Student: A phenylalanine sits in a helix of this target, with small glycines beside it. The protein is a nuclear transport factor 2 family member from Actinomycetes, and the binder is a nanobody.

Target: MTTTEIQNTERVTKIFEAFGRGDVAYILDQLADDARFVSHLDPVVPWAGEFSGKDNVARFFQALGGSVDVTDHPVNAVVAQDDTVVAMGDVSFSVRETGKIGSSSWVYIFKLANGQVHSYDQFNDPGLAEAFR

Starting nanobody: QVQLQESGGGLVQAGGSLRLSCTTSGLTSSIEELSWFRQAPGEEREFVGAIDNSDGKTDYADSVKGRFTISRDNAKNTFYLQMNSLKTEDTAVYYCAARRKFNFGNGKDYDYWGQGTQVTVSS

Structure prediction before any mutation:
């Protein structure tokens, strides 16, 4: 791995650590001002769709935290190439409104430049959206 | 969702000891941290101490270090505040609280609170 790929992996790893403790301020500080978060999910999921800019990314996290209680979020693998970091793992949760238990595999794709995240694309298996039906 | 219930409060003489219990129920696997707070009349709620739900590490306010100890009994879904060498200044309503894992901007505060239990330390 190049020096840039090592640094990008370390930054993404710290983002996952902050995610686990709910430190949204830290995550927002890692983003470019115009960073774009896209959740490629059915609109039944409260944090589905596109969130551009730090204020909207904060709303992404508010929707997530307001709608589910996450019980586990293991990161199973992380691979880096050039400006891209791909992480893969699983999530387990309960839907706050209904108590319904859900789980999903996920793939998160980060693109970085100059030590900042410019884009994040989230993909999940259908189990995530099914918990909201 | 998590429910918390305190017990064990009461009247105790200064220099004495008291153990508070907080029983947890519901989705307890979603909890990152369990904590004790206290509030005297006319004052703000004050952090007393916390225990990390995964590794059991504890943290305490300076005013109680060395006198108070937090512990857990996983079999009973209960955590405790052992209060020793009590002072009249420890008189307060004591609350247990829980912060969930992945607490995203719903507040940096605790998500779940008990109803409180009165501790009164007489001189």

How do they fit together?

Tutor: The starting design has no reliable placement on the target. Every structure and outcome here is computed, and none is measured. Residues are numbered sequentially along each chain, not by an antibody scheme.

Student: What does Gly107→Pro do in the nanobody's CDR3?

Tutor: Predicted affinity falls. Proline restricts a backbone that glycine leaves flexible, but neither version docks convincingly, so no contact explains the drop.

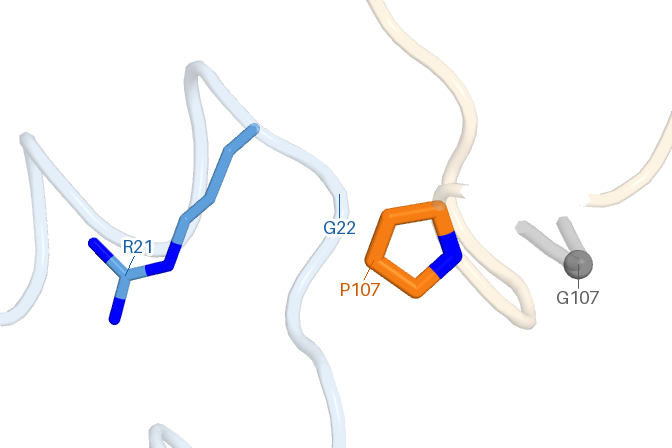
Gly107→Pro near target Arg21 and Gly22, with the old binder laid onto the new pose; close-ups show old side chains in gray, new ones in orange and target residues in blue. The close-ups each come from a single predicted structure, whose polar contacts are dashed; the discussion ignores those that don't recur across predictions.

Student: And Asn103→Tyr, in the same loop?

Tutor: That is expected to hurt. A small amide becomes a large aromatic ring, but the placement is still too uncertain to say why it matters.

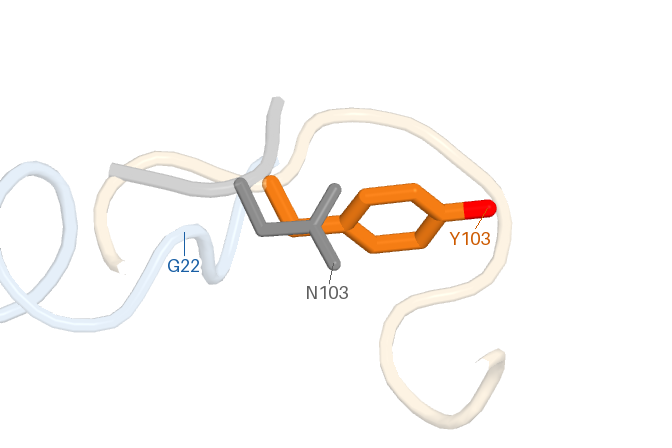
Asn103→Tyr, with target Gly22.

Student: What about Ser30→Asn in CDR1?

Tutor: Predicted affinity rises, and this becomes the current lead. The nanobody now has a credible position, with Asn30 grazing the target's Thr71, on a strand. So light a touch hardly explains the gain by itself.

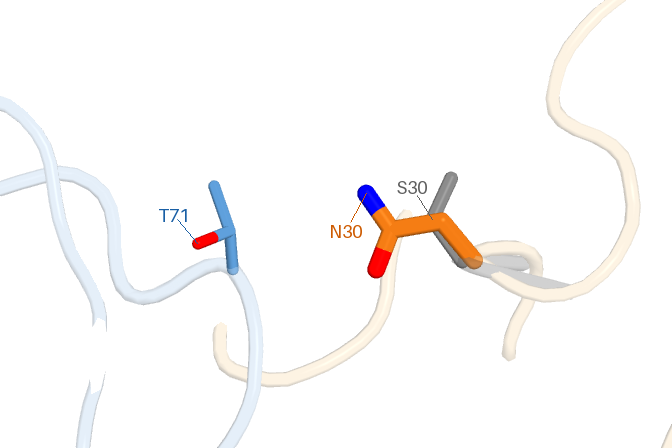
Ser30→Asn near target Thr71, with the old binder laid onto the new pose.

Student: How does Glu32→Asp, also in CDR1, compare with that lead?

Tutor: It is expected to be a weaker binder. Glu32 rests against the target's Arg21, whereas aspartate, one carbon shorter, scarcely reaches it. The charge is unchanged, so reach probably matters here.

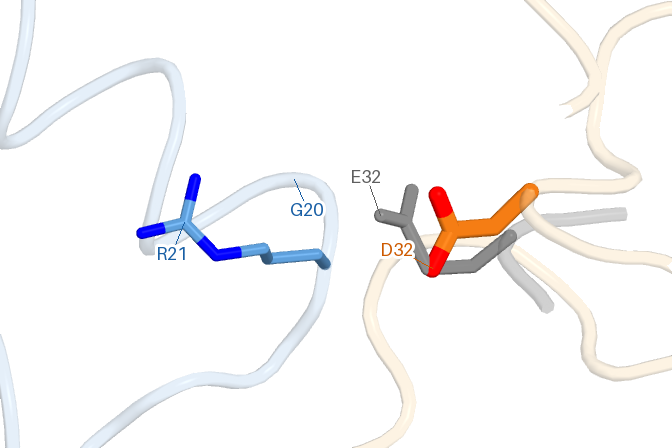
Glu32→Asp, with target Gly20 and Arg21.

Student: What happens with Phe102→Tyr in CDR3?

Tutor: Predicted affinity is essentially unchanged, and the lead stays. Either ring lies against the target's Phe19, Gly20, Val70, Asp72 and His73, with a backbone-to-backbone hydrogen bond to Gly20. Tyrosine adds a hydrogen bond to the backbone of His73. That may merely repay the cost of taking its hydroxyl out of water.

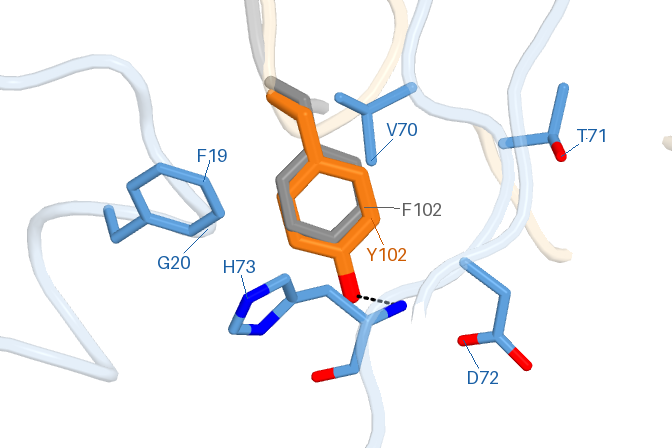
Phe102→Tyr, with target Phe19, Gly20 and Val70 through His73.

Student: What comes of Asp55→Ser + Gly105→Leu + Gly107→Pro?

Tutor: The variant is more likely to bind, by the model, and all three substitutions carry forward. Position 55, in CDR2, has no lasting contact before or after. Neither CDR3 glycine had one either, but Leu105 now lies on the target's helical Gln62 and Gly65, and Pro107 meets Gly22 in a target loop.

Target glycines leave backbone exposed for nonpolar side chains to cover, which may explain the gain. No single substitution can take the credit, and the same proline was unfavorable alone in the starting design, so context seems to count.

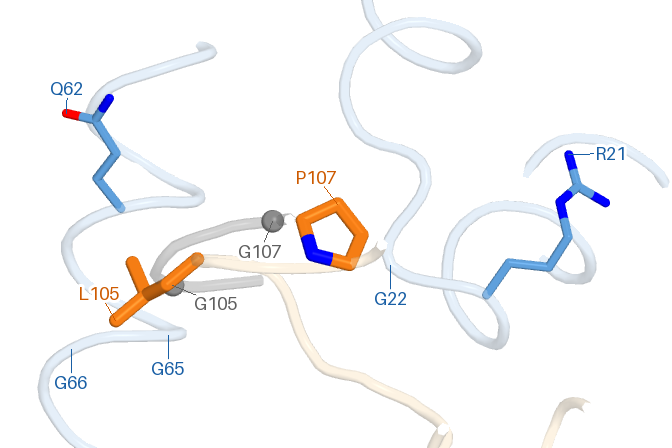
Gly105→Leu and Gly107→Pro, with target Arg21, Gly22, Gln62, Gly65 and Gly66.

Student: Back at position 32, what does Glu32→Leu do?

Tutor: It is expected to help, and it joins the lead. Like glutamate, leucine leans on the target's Arg21. Arginine has a hydrocarbon stem beneath its charged tip, and leucine may cover that well. Together with the aspartate result, this suggests that nonpolar contact matters more here than negative charge.

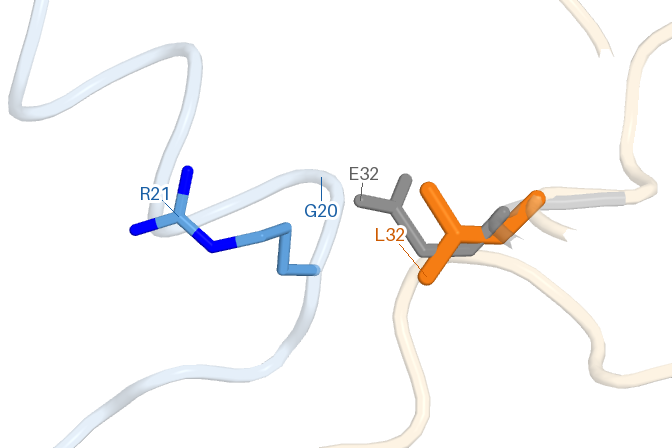
Glu32→Leu, with target Gly20 and Arg21.

Student: And the charge reversal Lys108→Asp in CDR3?

Tutor: Predicted affinity holds about level, so the lead keeps its lysine. Neither residue engages the target consistently, which probably explains why the charge makes so little difference.

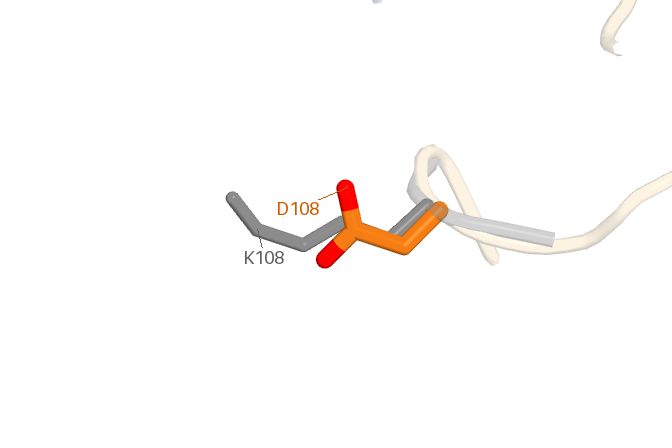
Lys108→Asp, with no target residue near enough to draw.

Student: How does Asn30→Ile + Phe102→Tyr + Asn103→Asp fare?

Tutor: Predicted affinity falls sharply. In the lead, Asn30 sits against the target's Thr71, Phe102 occupies its site by Phe19, and Asn103 brushes Gly22. The variant no longer docks reliably. Tyrosine was tolerated earlier, which casts suspicion on the isoleucine or the new negative charge, but this variant cannot separate them.

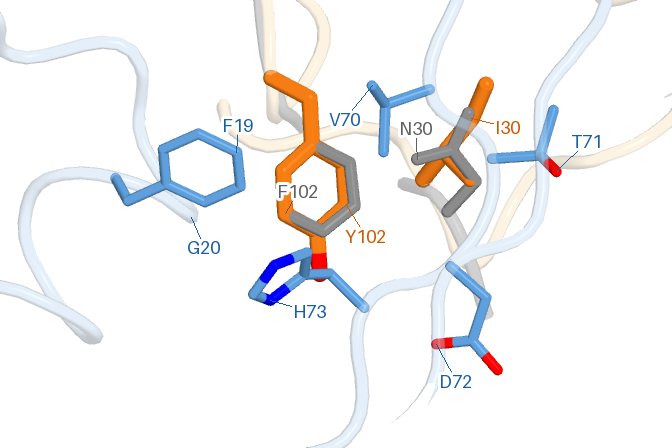
Phe102→Tyr and Asn30→Ile, with target Phe19, Gly20 and Val70 through His73.

Student: What about Arg100→Gly + Phe102→Leu + Phe104→Ser, all in CDR3?

Tutor: This is expected to be a far weaker binder. In the lead, Arg100 forms a salt bridge with the target's Asp69 and a hydrogen bond to the backbone of Val70, though it also lies near the like-charged Arg96. Phe104 nestles among the target's Phe19, Gly22, Val24, Phe61, Leu64 and Gly65, a largely hydrophobic patch.

The variant removes that charge and both aromatic rings, and has no dependable position. The combined loss is a plausible cause, though each part's share is unknown.

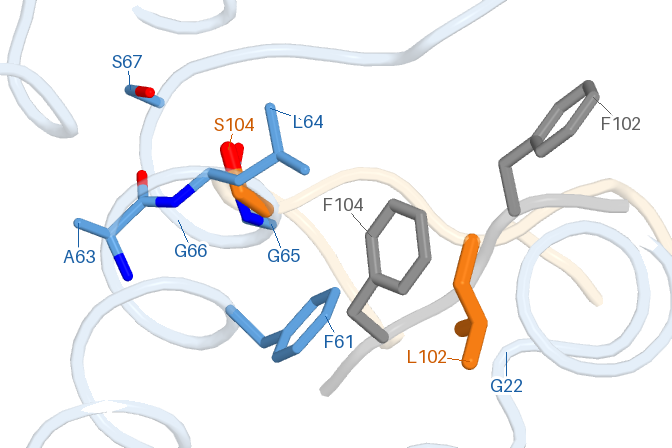
Phe102→Leu and Phe104→Ser, with the variant laid onto the earlier design's pose, near target Gly22, Phe61 and Ala63 through Ser67.

Student: What does Pro107→Gln do?

Tutor: Predicted affinity is lower. Glutamine keeps the contact with the target's Gly22 and adds Asp23, while the binder's Leu105 picks up target Gly66. The extra contacts do not account for a decline. Perhaps proline was holding CDR3 in a useful shape.

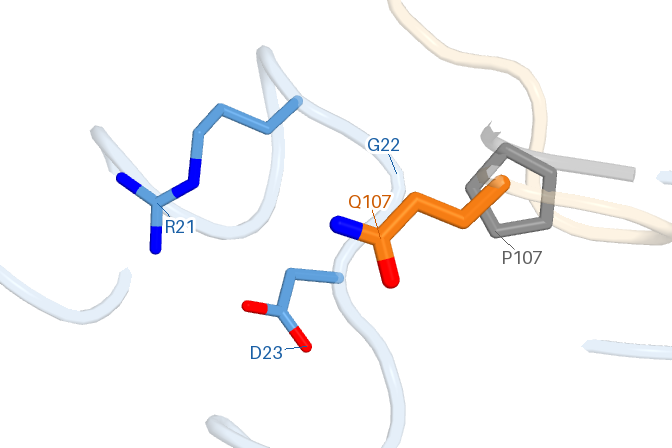
Pro107→Gln, with target Arg21, Gly22 and Asp23.

Student: And Pro107→Trp?

Tutor: By the model, it is less likely to bind than the lead. Tryptophan spreads over the target's Arg21, Gly22 and Asp23, where proline meets only Gly22. Both replacements touch more and fare worse, which fits the idea that rigidity is worth more than coverage in this version of the loop.

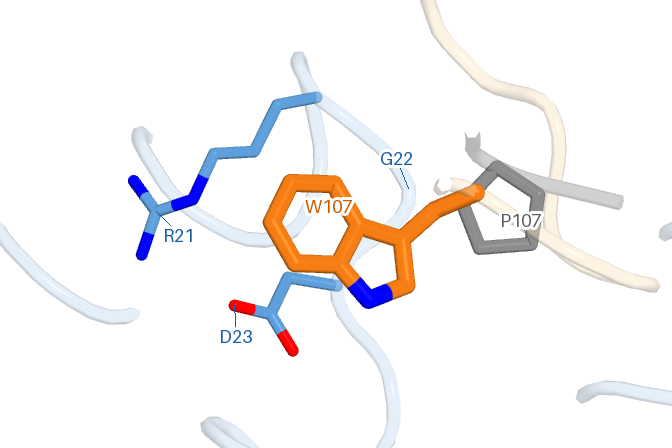
Pro107→Trp, with target Arg21, Gly22 and Asp23.

Student: How about Leu105→Thr?

Tutor: The substitution is expected to hurt. Leucine lies across the target's Gln62 and Gly65, while the shorter, more polar threonine only skims Gly65 and Gly66. This stretch of helix seems to suit a longer nonpolar side chain.

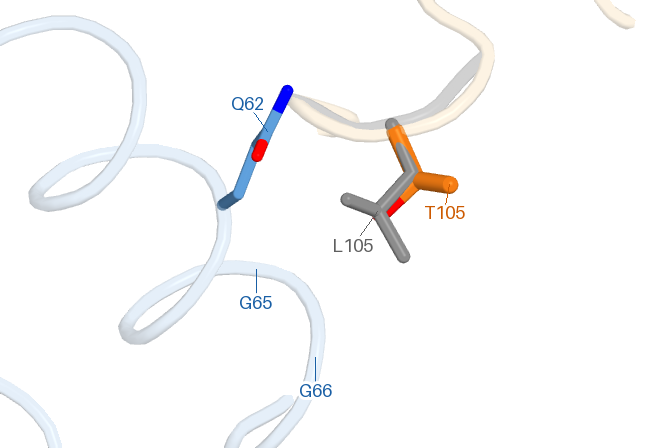
Leu105→Thr, with target Gln62, Gly65 and Gly66.

Student: What follows from Asn30→Asp + Asn103→Gly + Phe104→Trp?

Tutor: Predicted affinity drops steeply. The lead's contacts with the target's Thr71, Gly22 and hydrophobic patch give way to an uncertain placement. Tryptophan may be too big for the space Phe104 fills, glycine may loosen the loop, or aspartate may be unwelcome near the target's Asp69 and Asp72. Any of these could be responsible.

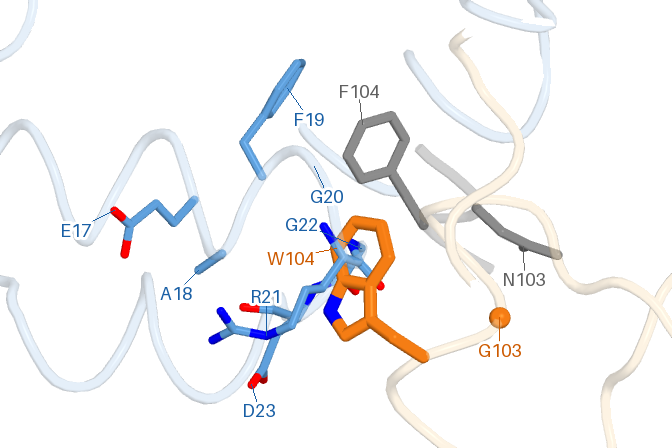
Phe104→Trp and Asn103→Gly, with the variant laid onto the earlier design's pose, near target Glu17 through Asp23.

Student: What does Phe102→Ile do by itself?

Tutor: Predicted affinity is much lower. Phenylalanine spans the target's Phe19 and Gly20 on one side and Val70, Asp72 and His73 on the other, and with isoleucine the whole nanobody loses its settled position. Since tyrosine is tolerated, the site appears to need a flat aromatic ring, and a branched hydrophobic side chain does not suffice.

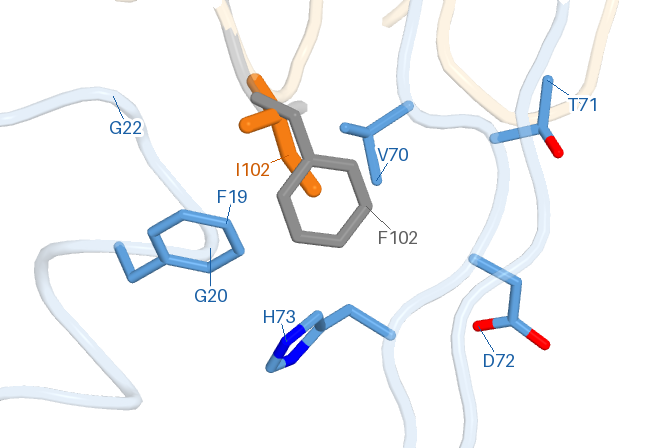
Phe102→Ile, with target Phe19, Gly20, Gly22 and Val70 through His73.

Student: And Asn30→Ile + Asn53→Lys + Phe102→Tyr?

Tutor: This variant is expected to be a stronger binder and becomes the current lead. Ile30 keeps the contact with the target's Thr71, and the binder's Leu27 now joins it there. Tyr102 retains the ring's contacts and again bonds to the backbone of target His73. Position 53, in CDR2, stays clear of the target with either residue, and the binder's Arg100 is no longer close to target Arg96.

Better nonpolar cover of Thr71 and less repulsion could both contribute, though no substitution is isolated. The same Ile30 and Tyr102 fared very poorly alongside Asp103, which points toward that aspartate as the problem, unless Lys53 is compensating here.

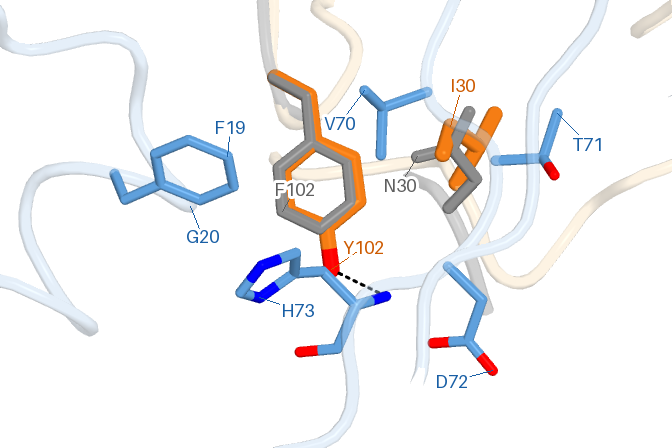
Phe102→Tyr and Asn30→Ile, with target Phe19, Gly20 and Val70 through His73.

Student: What happens with Arg100→Gln?

Tutor: Predicted affinity falls. Arginine's salt bridge to the target's Asp69 and its hydrogen bond to the Val70 backbone are replaced by a hydrogen bond to Asp69 alone. The shorter, neutral glutamine apparently cannot match a long cation that engages both.

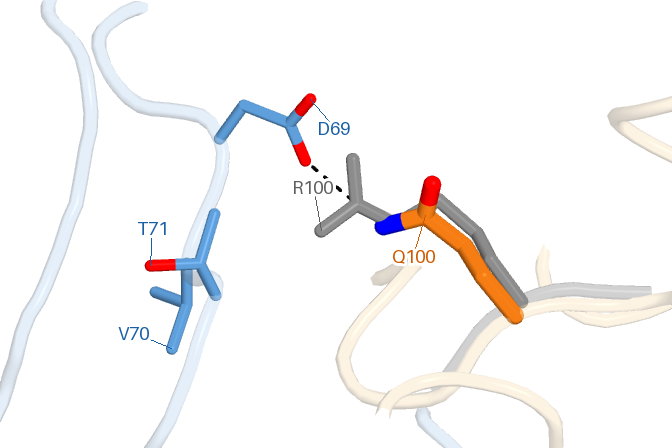
Arg100→Gln, with target Asp69, Val70 and Thr71.

Student: Which design comes out best overall?

Tutor: The one carrying Ser30→Ile + Glu32→Leu + Asn53→Lys + Asp55→Ser + Phe102→Tyr + Gly105→Leu + Gly107→Pro. Its predicted affinity is far higher than the starting design's, and its interface is modelled with confidence.

Final nanobody: QVQLQESGGGLVQAGGSLRLSCTTSGLTSIILELSWFRQAPGEEREFVGAIDKSSGKTDYADSVKGRFTISRDNAKNTFYLQMNSLKTEDTAVYYCAARRKYNFLNPKDYDYWGQGTQVTVSS

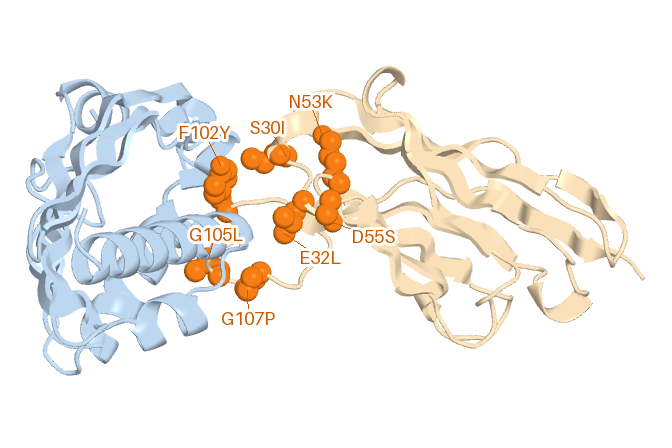
The final complex, with the target in pale blue, the binder in pale orange and side chains that differ from the start as orange spheres.

Student: So what does this target want from a binder?

Tutor: The predictions favor a CDR3 with two aromatic rings around the target's Phe19. Binder position 102 takes tyrosine or phenylalanine, lying between the target's Gly20 and His73. Phe104 sits by target Val24, Leu64 and Gly65, although it is never changed alone. Arg100 pairs with target Asp69.

Around that core, they favor nonpolar side chains: Leu105 on the target's Gln62 and Gly65, Pro107 at Gly22 once the rest of the interface is in place, and Leu32 on Arg21. Leu27 and Ile30 cover target Thr71, with less certain individual value.

They disfavor isoleucine at binder position 102, shorter polar residues at 32, 100 and 105, and giving up Pro107 merely to touch more surface. Replacing Asn103 also calls for caution, since every variant that does so is predicted to bind less well, though the cause is unclear.